# Fitting a helical minibinder to a YbhB/YbcL family protein

The site on this YbhB/YbcL family Raf kinase inhibitor-like protein posed a problem of mixed chemistry. Built largely from loops, it placed aromatic rings, prolines and a methionine among threonines and charges of both signs, so a binder had to cover greasy surface while accommodating polar neighbors. All structures and outcomes here were computed, and no affinity was measured.

Target sequence: MNSGAASSLVVSSHNFAEGGTLPMSTVFSGMGCTGHNRSPHLTWSGEPDETKSFALTLYDPDAPTGTGFYHWVLFNIPADCHQLEENAGASGSIGKPEDAVMSHTDFGSREYSGPCPPPGDPPHRYIFTVYALSVPSIPADAATTGAKLSFMMRESLLAKGSLSGRYGR

Starting binder: MSEELKEAIEMFKEFKEGFEENVEKLAELIENYDSEDEEDEFDIEEVIHELGAPYYIMRRLLKRIKKLFEEAKKQ

Modelled complex:
């Protein structure tokens, strides 16, 4: 078993480049933020042949919680799905692609919750990570948090890749 | 008082309720902790995250409530 293989998924977006500033379309609408709360377009490739499903998280490691902040949690994405359209994280998109589960974020809702870092902070990092999994489904429900999902994926994780943006105000 | 202020207070109450539930859960997990069970350690770490995140949001809501109240007093 080649346990030393690095994750090699390539993740990209039509809306921003690696290390770039996240566009206002993706920024949260509420709590003083005036974005449009639309998840960005994402596409990925390079997963191992044995991949049976994907998961996706949006994670802010710079949130001063002690353990970061999950803004988007999606799992059981079918193995033949390699793209999410812009605004795929909207609550009206629950159940799409079929079998996929969009679960609770650390904001407490089942939808993409965009960046809204405290004013005056240095820009926070917002890391979109796609995980390739060796199982067709994770036996979990819509109450599953990003932290719990990370635990549940450990035995089936084959590879991952990320695309990071920044936002500050 | 503005509708934004009412909404901020209602949101604060929702996060407070979740926070209290997680405090009770943490106490139970600690009481039953088995150092030989790897899942117990992960469950505790998960609940600590579930306390930290709403705490962060509640702190931000409190600052926002104060700001909105000061704005309402000027009207």
């Amino acid at each position: 078993m080649n346990s030393g293989a690095a994750s090699s998924l390539v993740v990209s977006s039509h809306n921003f480049a690696e290390g770039g500033t996240l566009p206002m379309s993706t920024v949260f609408s509420g709590m003083g933020c005036t974005g449009h709360n639309r998840s960005p377009h994402l596409t990925w490739s390079g997963e191992p042949d044995e991949t049976k499903s994907f998961a996706l998280t949006l994670y802010d490691p710079d949130a001063p919680t002690g353990t970061g902040f999950y803004h988007w949690v999606l799992f059981n994405i079918p193995a033949d799905c390699h793209q999410l359209e812009e605004n795929a994280g909207a609550s009206g998109s629950i159940g799409k692609p079929e079998d996929a589960v969009m679960s609770h974020t650390d904001f407490g809702s089942r939808e993409y919750s965009g960046p809204c870092p405290p004013p005056g902070d240095p820009p926070h990092r917002y890391i979109f990570t796609v995980y390739a999994l060796s199982v067709p489904s994770i036996p979990a429900d819509a109450a599953t948090t990003g932290a719990k999902l990370s635990f549940m994926m450990r035995e089936s994780l084959l590879a991952k890749g990320s695309l990071s943006g920044r936002y500050g105000r | 008082m503005s509708e934004e202020l009412k909404e901020a207070i209602e949101m604060f109450k929702e996060f407070k309720e979740g926070f209290e539930e997680n405090v009770e859960k943490l106490a139970e997990l600690i009481e039953n902790y088995d150092s030989e069970d790897e899942e117990d350690e992960f469950d505790i770490e998960e609940v600590i995250h579930e306390l930290g995140a709403p705490y962060y949001i509640m702190r931000r809501l409190l600052k926002r409530i104060k700001k909105l109240f000061e704005e309402a007093k000027k009207q």

The binder's second helix supplied most contacts. Its F42 lay against target F151, H49 hydrogen-bonded to target T67 and D106, and Y56 nestled among target A63, P64, T65, F69 and P118. From the first helix, M11 and F15 reached target F107. Each round mutated the working design, the best so far.

## Round 1: F42W/A53R

The calculation disfavored this pair, and the starting binder was kept. Binder F42 had rested on target F151, and A53 on target F69 and D106, but the variant could not be placed reliably. Either larger side chain may have crowded the interface.

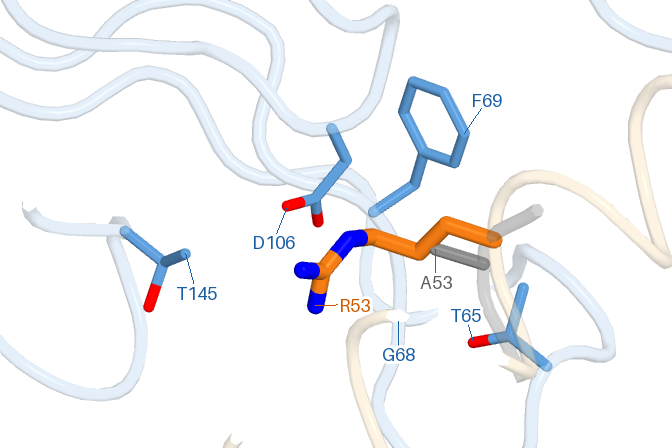
A53R near target F69, D106 and T145, with the old side chain gray, the new one orange and target residues blue. Only one of the repeated predictions is pictured each time, with dashes for its possible hydrogen bonds; only those that persist from model to model count as bonds in the text.

## Round 2: F42M/P54Y

These mutations were favored and entered the working design. Binder M42 preserved the contact with target F151, while D43 gained a salt bridge to target K148 and E46 settled against target T145. Position 54 made no lasting contact as either residue. Flexible methionine may have fitted better, or removing proline may have regularized the helix; the round did not separate them.

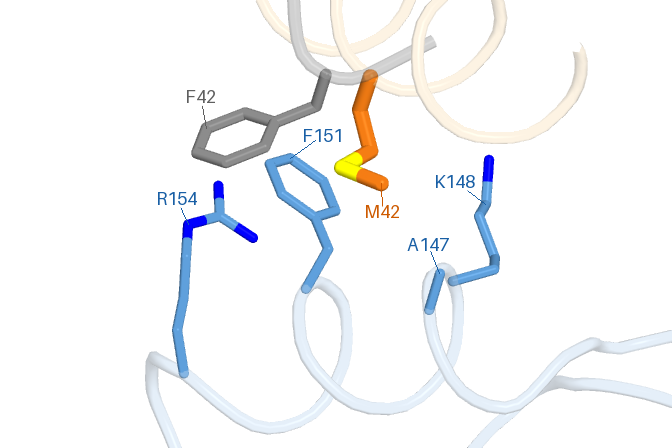
F42M beside target A147, K148, F151 and R154.

## Round 3: R64K

Lysine was disfavored, so arginine stayed. Binder R64 had lain against target M31, whereas K64 only grazed M31 and G32. Binder M11 and I57 also lost contact with that methionine, suggesting that arginine's longer, flat-ended side chain helped hold this patch together.

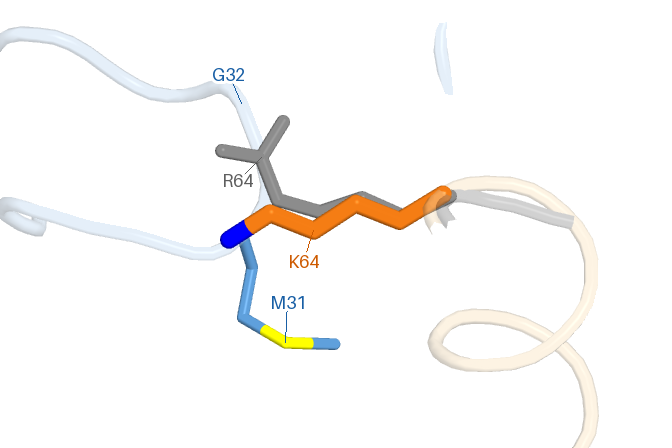
R64K next to target M31 and G32.

## Round 4: H49M

The calculation strongly disfavored this mutation, and it was dropped. Binder H49 had hydrogen-bonded to target D106 and to both the side chain and backbone of T67, while touching Y70 and A147. With methionine, no dependable binding mode emerged. Its thioether cannot replace those imidazole hydrogen bonds, which probably anchored the helix.

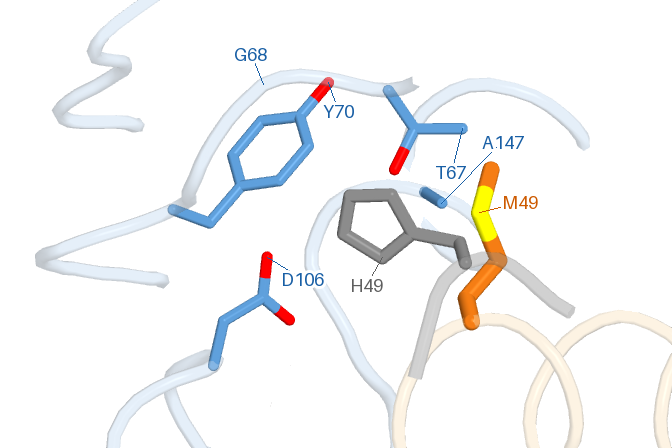
H49M among target T67, G68, Y70, D106 and A147.

## Round 5: M11K/E38R/R60A

This combination was disfavored and discarded. Binder K11 gave up methionine's contacts with target M31 and F107, and R38 replaced a salt bridge to target R154 with a like-charge encounter. Binder A60 only brushed target M31, losing arginine's contact with P118 and its hydrogen bond to the C116 backbone. Any of these losses could have mattered.

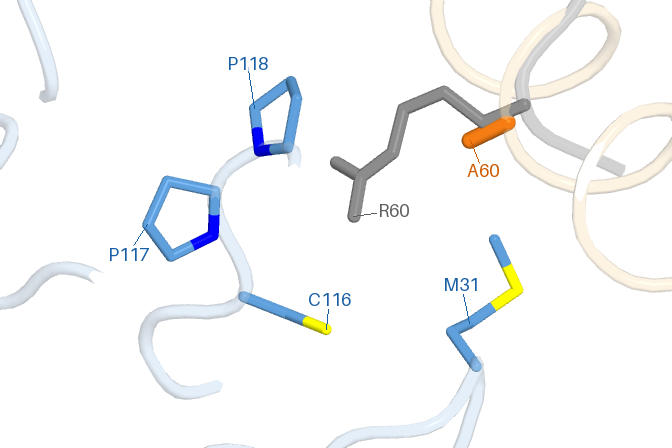
R60A facing target M31, C116, P117 and P118.

## Round 6: F15H/A53S/R60K

The calculation disfavored the trio, leaving the working design unchanged. Binder S53 and K60 retained their predecessors' contacts, but H15 scarcely reached target F107, where phenylalanine had packed. Binder M11 also left F107, and D43 lost its salt bridge to target K148. Poorer hydrophobic cover of F107 was a plausible, unisolated cause.

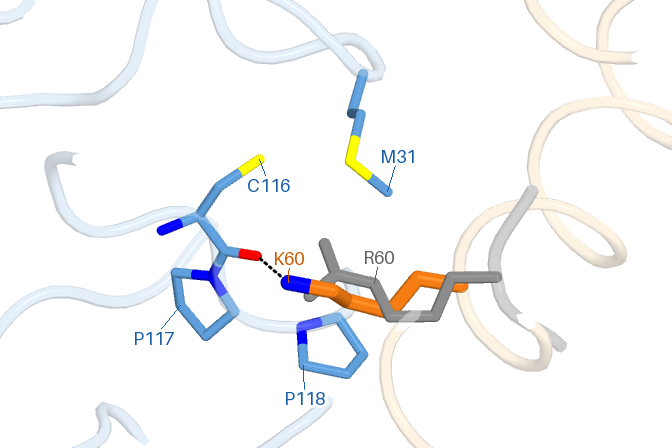
R60K alongside target M31, C116, P117 and P118.

## Round 7: E50L

Leucine was favored and carried forward. Binder E50 had touched target T145 while holding its carboxylate close to target D106. Leucine kept the threonine contact without the charge, so relief of repulsion was the likely benefit.

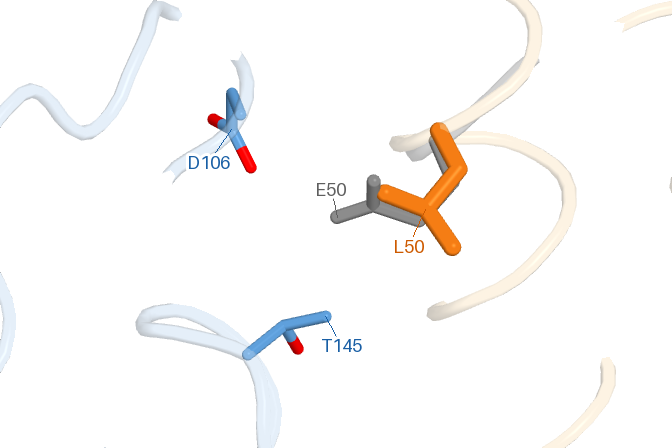
E50L near target D106 and T145.

## Round 8: E38D/R60F/R64I

This set was disfavored by the calculation and left behind. Binder F60 spread over target M31, C116, P118 and P119, shedding arginine's proximity to R169 but also its backbone hydrogen bond. Binder I64 still met target M31, position 38 stayed peripheral, and binder M11 lost target F107. The added hydrophobic contact may not have repaid these losses.

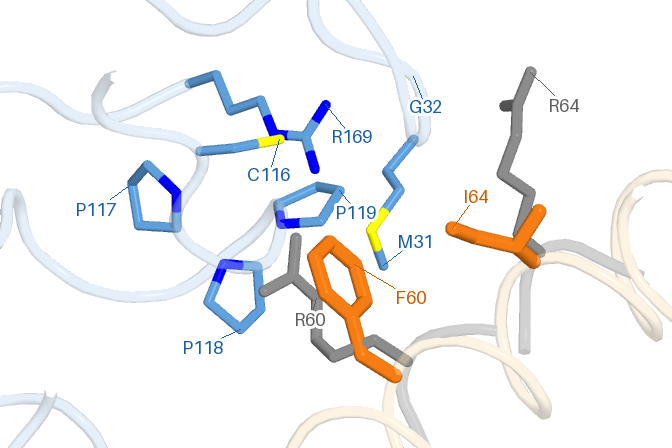
R60F and R64I with target M31, G32, C116, P117, P118, P119 and R169.

## Round 9: G52L/R60N

The pair was heavily disfavored and not retained. Binder G52 had skimmed target T65, and R60 had reached target M31, C116 and P118; the variant's placement was uncertain. Leucine might have needed too much room, or asparagine might have been too short.

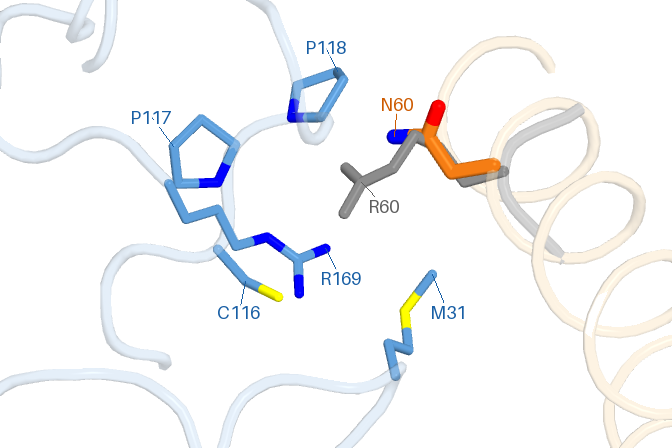
R60N, with the variant overlaid on the earlier pose, near target M31, C116, P118 and R169.

## Round 10: R60Q

The calculation favored glutamine, which joined the working design. Binder Q60 still rested on target M31 and P118, and it hydrogen-bonded to target R169, where arginine had brought a like charge. The bond to the target's C116 backbone was not seen in this model. A long, neutral amide apparently turned a repulsive neighbor into a partner.

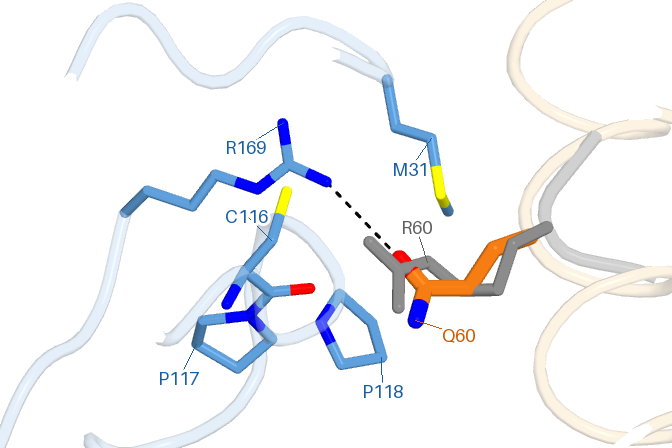
R60Q beside target M31, C116, P117, P118 and R169.

## Round 11: G52L/I57V

Together these were disfavored, and neither was kept. Binder L52 made only glancing contact with target T65 and T67, while V57 retained isoleucine's partners, target M31, F69 and F107. Binder E46 even gained a hydrogen bond to the target's T145 backbone, so the contacts did not explain the decline.

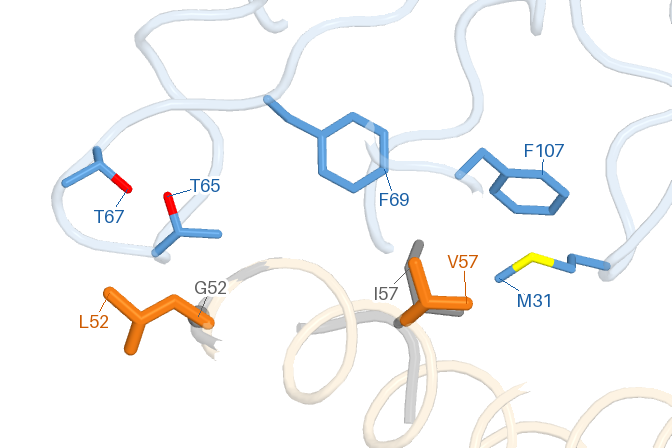
I57V and G52L with target M31, T65, T67, F69 and F107.

## Round 12: E38Q/E46L/I57Y

The calculation disfavored this variant by a wide margin, and it was set aside. It had no convincing docked arrangement. Leucine removed the group with which binder E46 had hydrogen-bonded to target T145, and tyrosine may have overfilled the space beside target M31, F69 and F107. Binder E38 had been only lightly engaged, but blame could not be assigned.

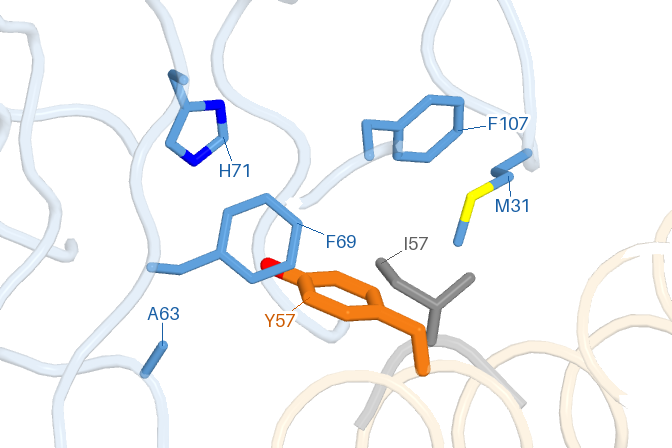
I57Y, with the variant overlaid on the earlier pose, near target M31, A63, F69, H71 and F107.

## Round 13: I57V

The calculation was essentially indifferent, and isoleucine remained. Binder V57 touched the same target residues, M31, F69 and F107, despite being a carbon smaller. This pointed to G52L as the likelier liability in round 11.

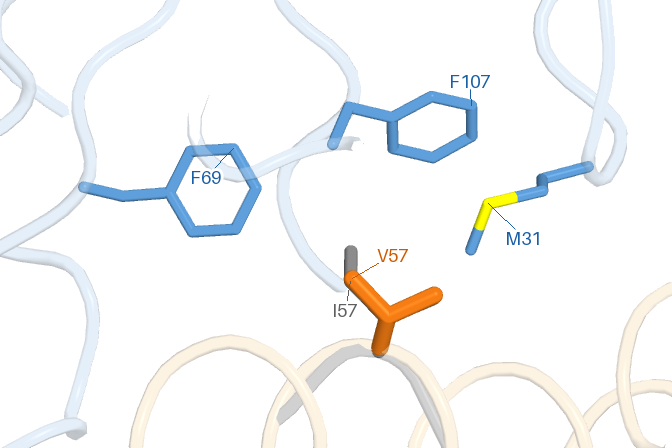
I57V against target M31, F69 and F107.

## Round 14: E14F/G18L/R64Y

All three were carried forward, the combination being favored by the calculation. Binder Y64 extended arginine's contact with target M31 to include G32, although binder I57 lost touch with M31. On the first helix, previously unengaged positions made light contact: F14 with target F107 and G108, and L18 with G108. The tyrosine ring may have covered the loop better, or leucine may have steadied its helix; none was tested alone.

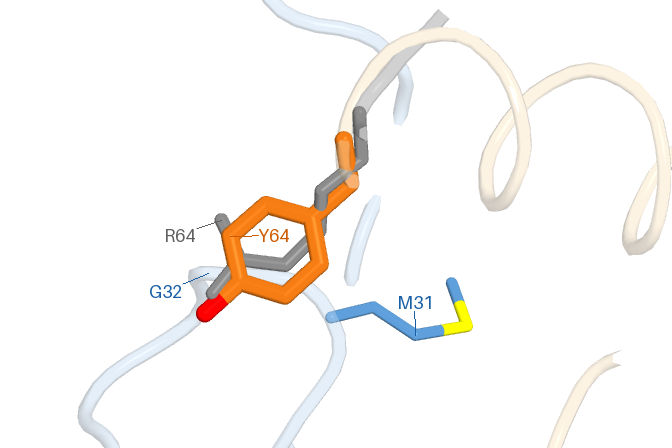
R64Y next to target M31 and G32.

## Round 15: Y64I

Isoleucine was sharply disfavored, so tyrosine stayed. The binder shifted, with position 64 leaving target M31 and G32 for P118. Binder M11 moved onto target P117 and P118, while E38 lost target F151 and R154, and M42 lost target A147. The ring probably helped maintain this design's orientation, though isoleucine had reached M31 in the different setting of round 8.

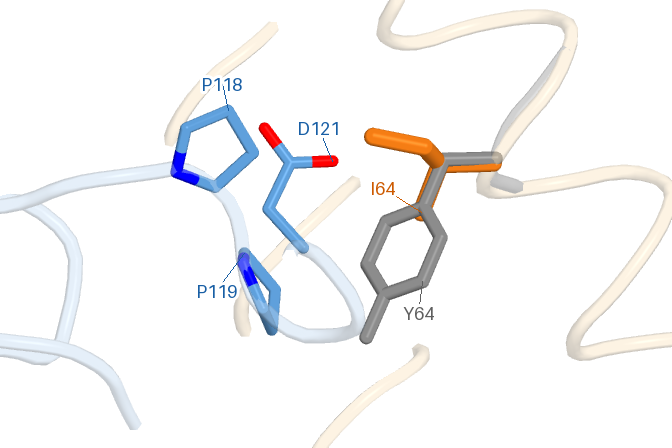
Y64I, with the old binder overlaid on the new pose, near target P118, P119 and D121.

## Round 16: G52L

On its own, this mutation was disfavored, and glycine was retained. Binder G52 had lightly touched target T65, but leucine found no stable partner and the binder moved. Its first helix gained contacts with target M31, F107 and P118, while E38 and M42 suffered the same losses as in round 15. Extra bulk seemingly disturbed the helix's seating.

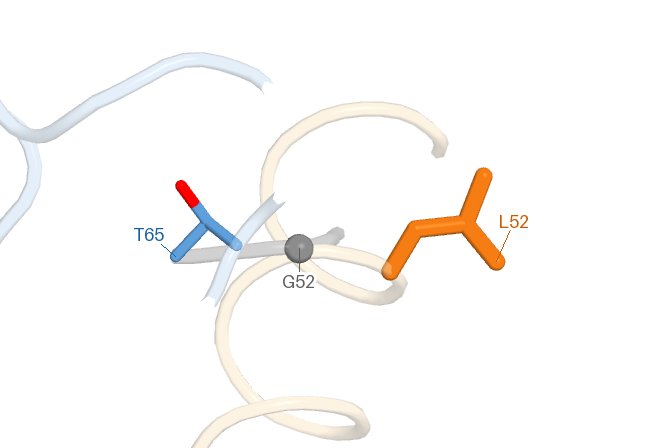
G52L near target T65.

## Round 17: E36M/G52L

The calculation disfavored this pair, and the working design stood. Binder loop position 36 had no persistent target contact before or after, and L52 lost glycine's light touch on target T65. The binder again shifted, separating E38 from target F151 and R154, and M42 from target A147. The resemblance to round 16 implicated leucine.

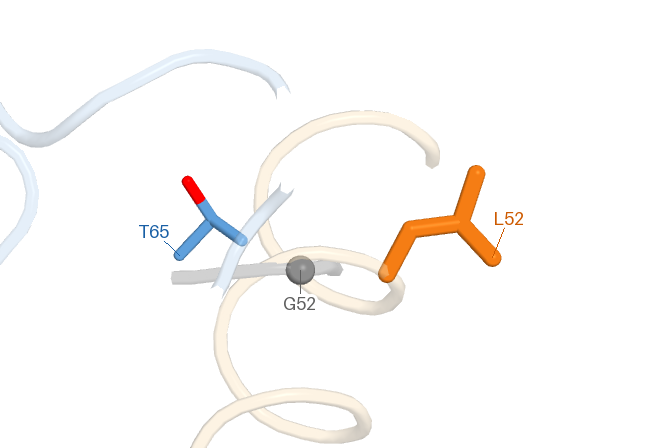
G52L beside target T65.

## The resulting design

The best design came from round 14 and carried E14F/G18L/F42M/E50L/P54Y/R60Q/R64Y. The calculation strongly favored it over the start and modelled its interface confidently, with binder Q60 hydrogen-bonded to both target R169 and the C116 backbone.

Final binder: MSEELKEAIEMFKFFKELFEENVEKLAELIENYDSEDEEDEMDIEEVIHLLGAYYYIMRQLLKYIKKLFEEAKKQ

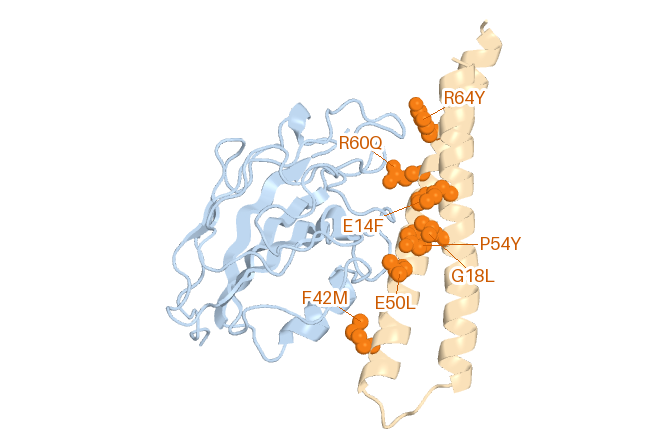
The whole final complex, with the target pale blue, the binder pale orange and side chains that differ from the start as orange spheres.

## What this target wants

The predictions favored a helix with a polar anchor amid hydrophobic contacts. Binder H49 supplied that anchor at target T67 and D106. Nearby, binder position 50 did better with leucine than with an acid, and position 60 did better with glutamine than with arginine beside target R169.

Around target M31, F69 and F107, the favored designs used hydrophobic binder residues: M11, F15, isoleucine or valine at 57, L61 and the ring of Y64. Binder A53 and Y56 persisted against target F69, though Y56 was never varied. At the other end, binder M42 covered target A147 and F151, E46 hydrogen-bonded to target T145, and E38 and D43 paired with target R154 and K148.

The predictions argued against like charges near target D106 and R169, and against methionine at binder position 49, leucine at 52, and lysine or isoleucine at 64. Large residues at binder positions 53 and 57 also deserve caution, although they were tried only in combinations.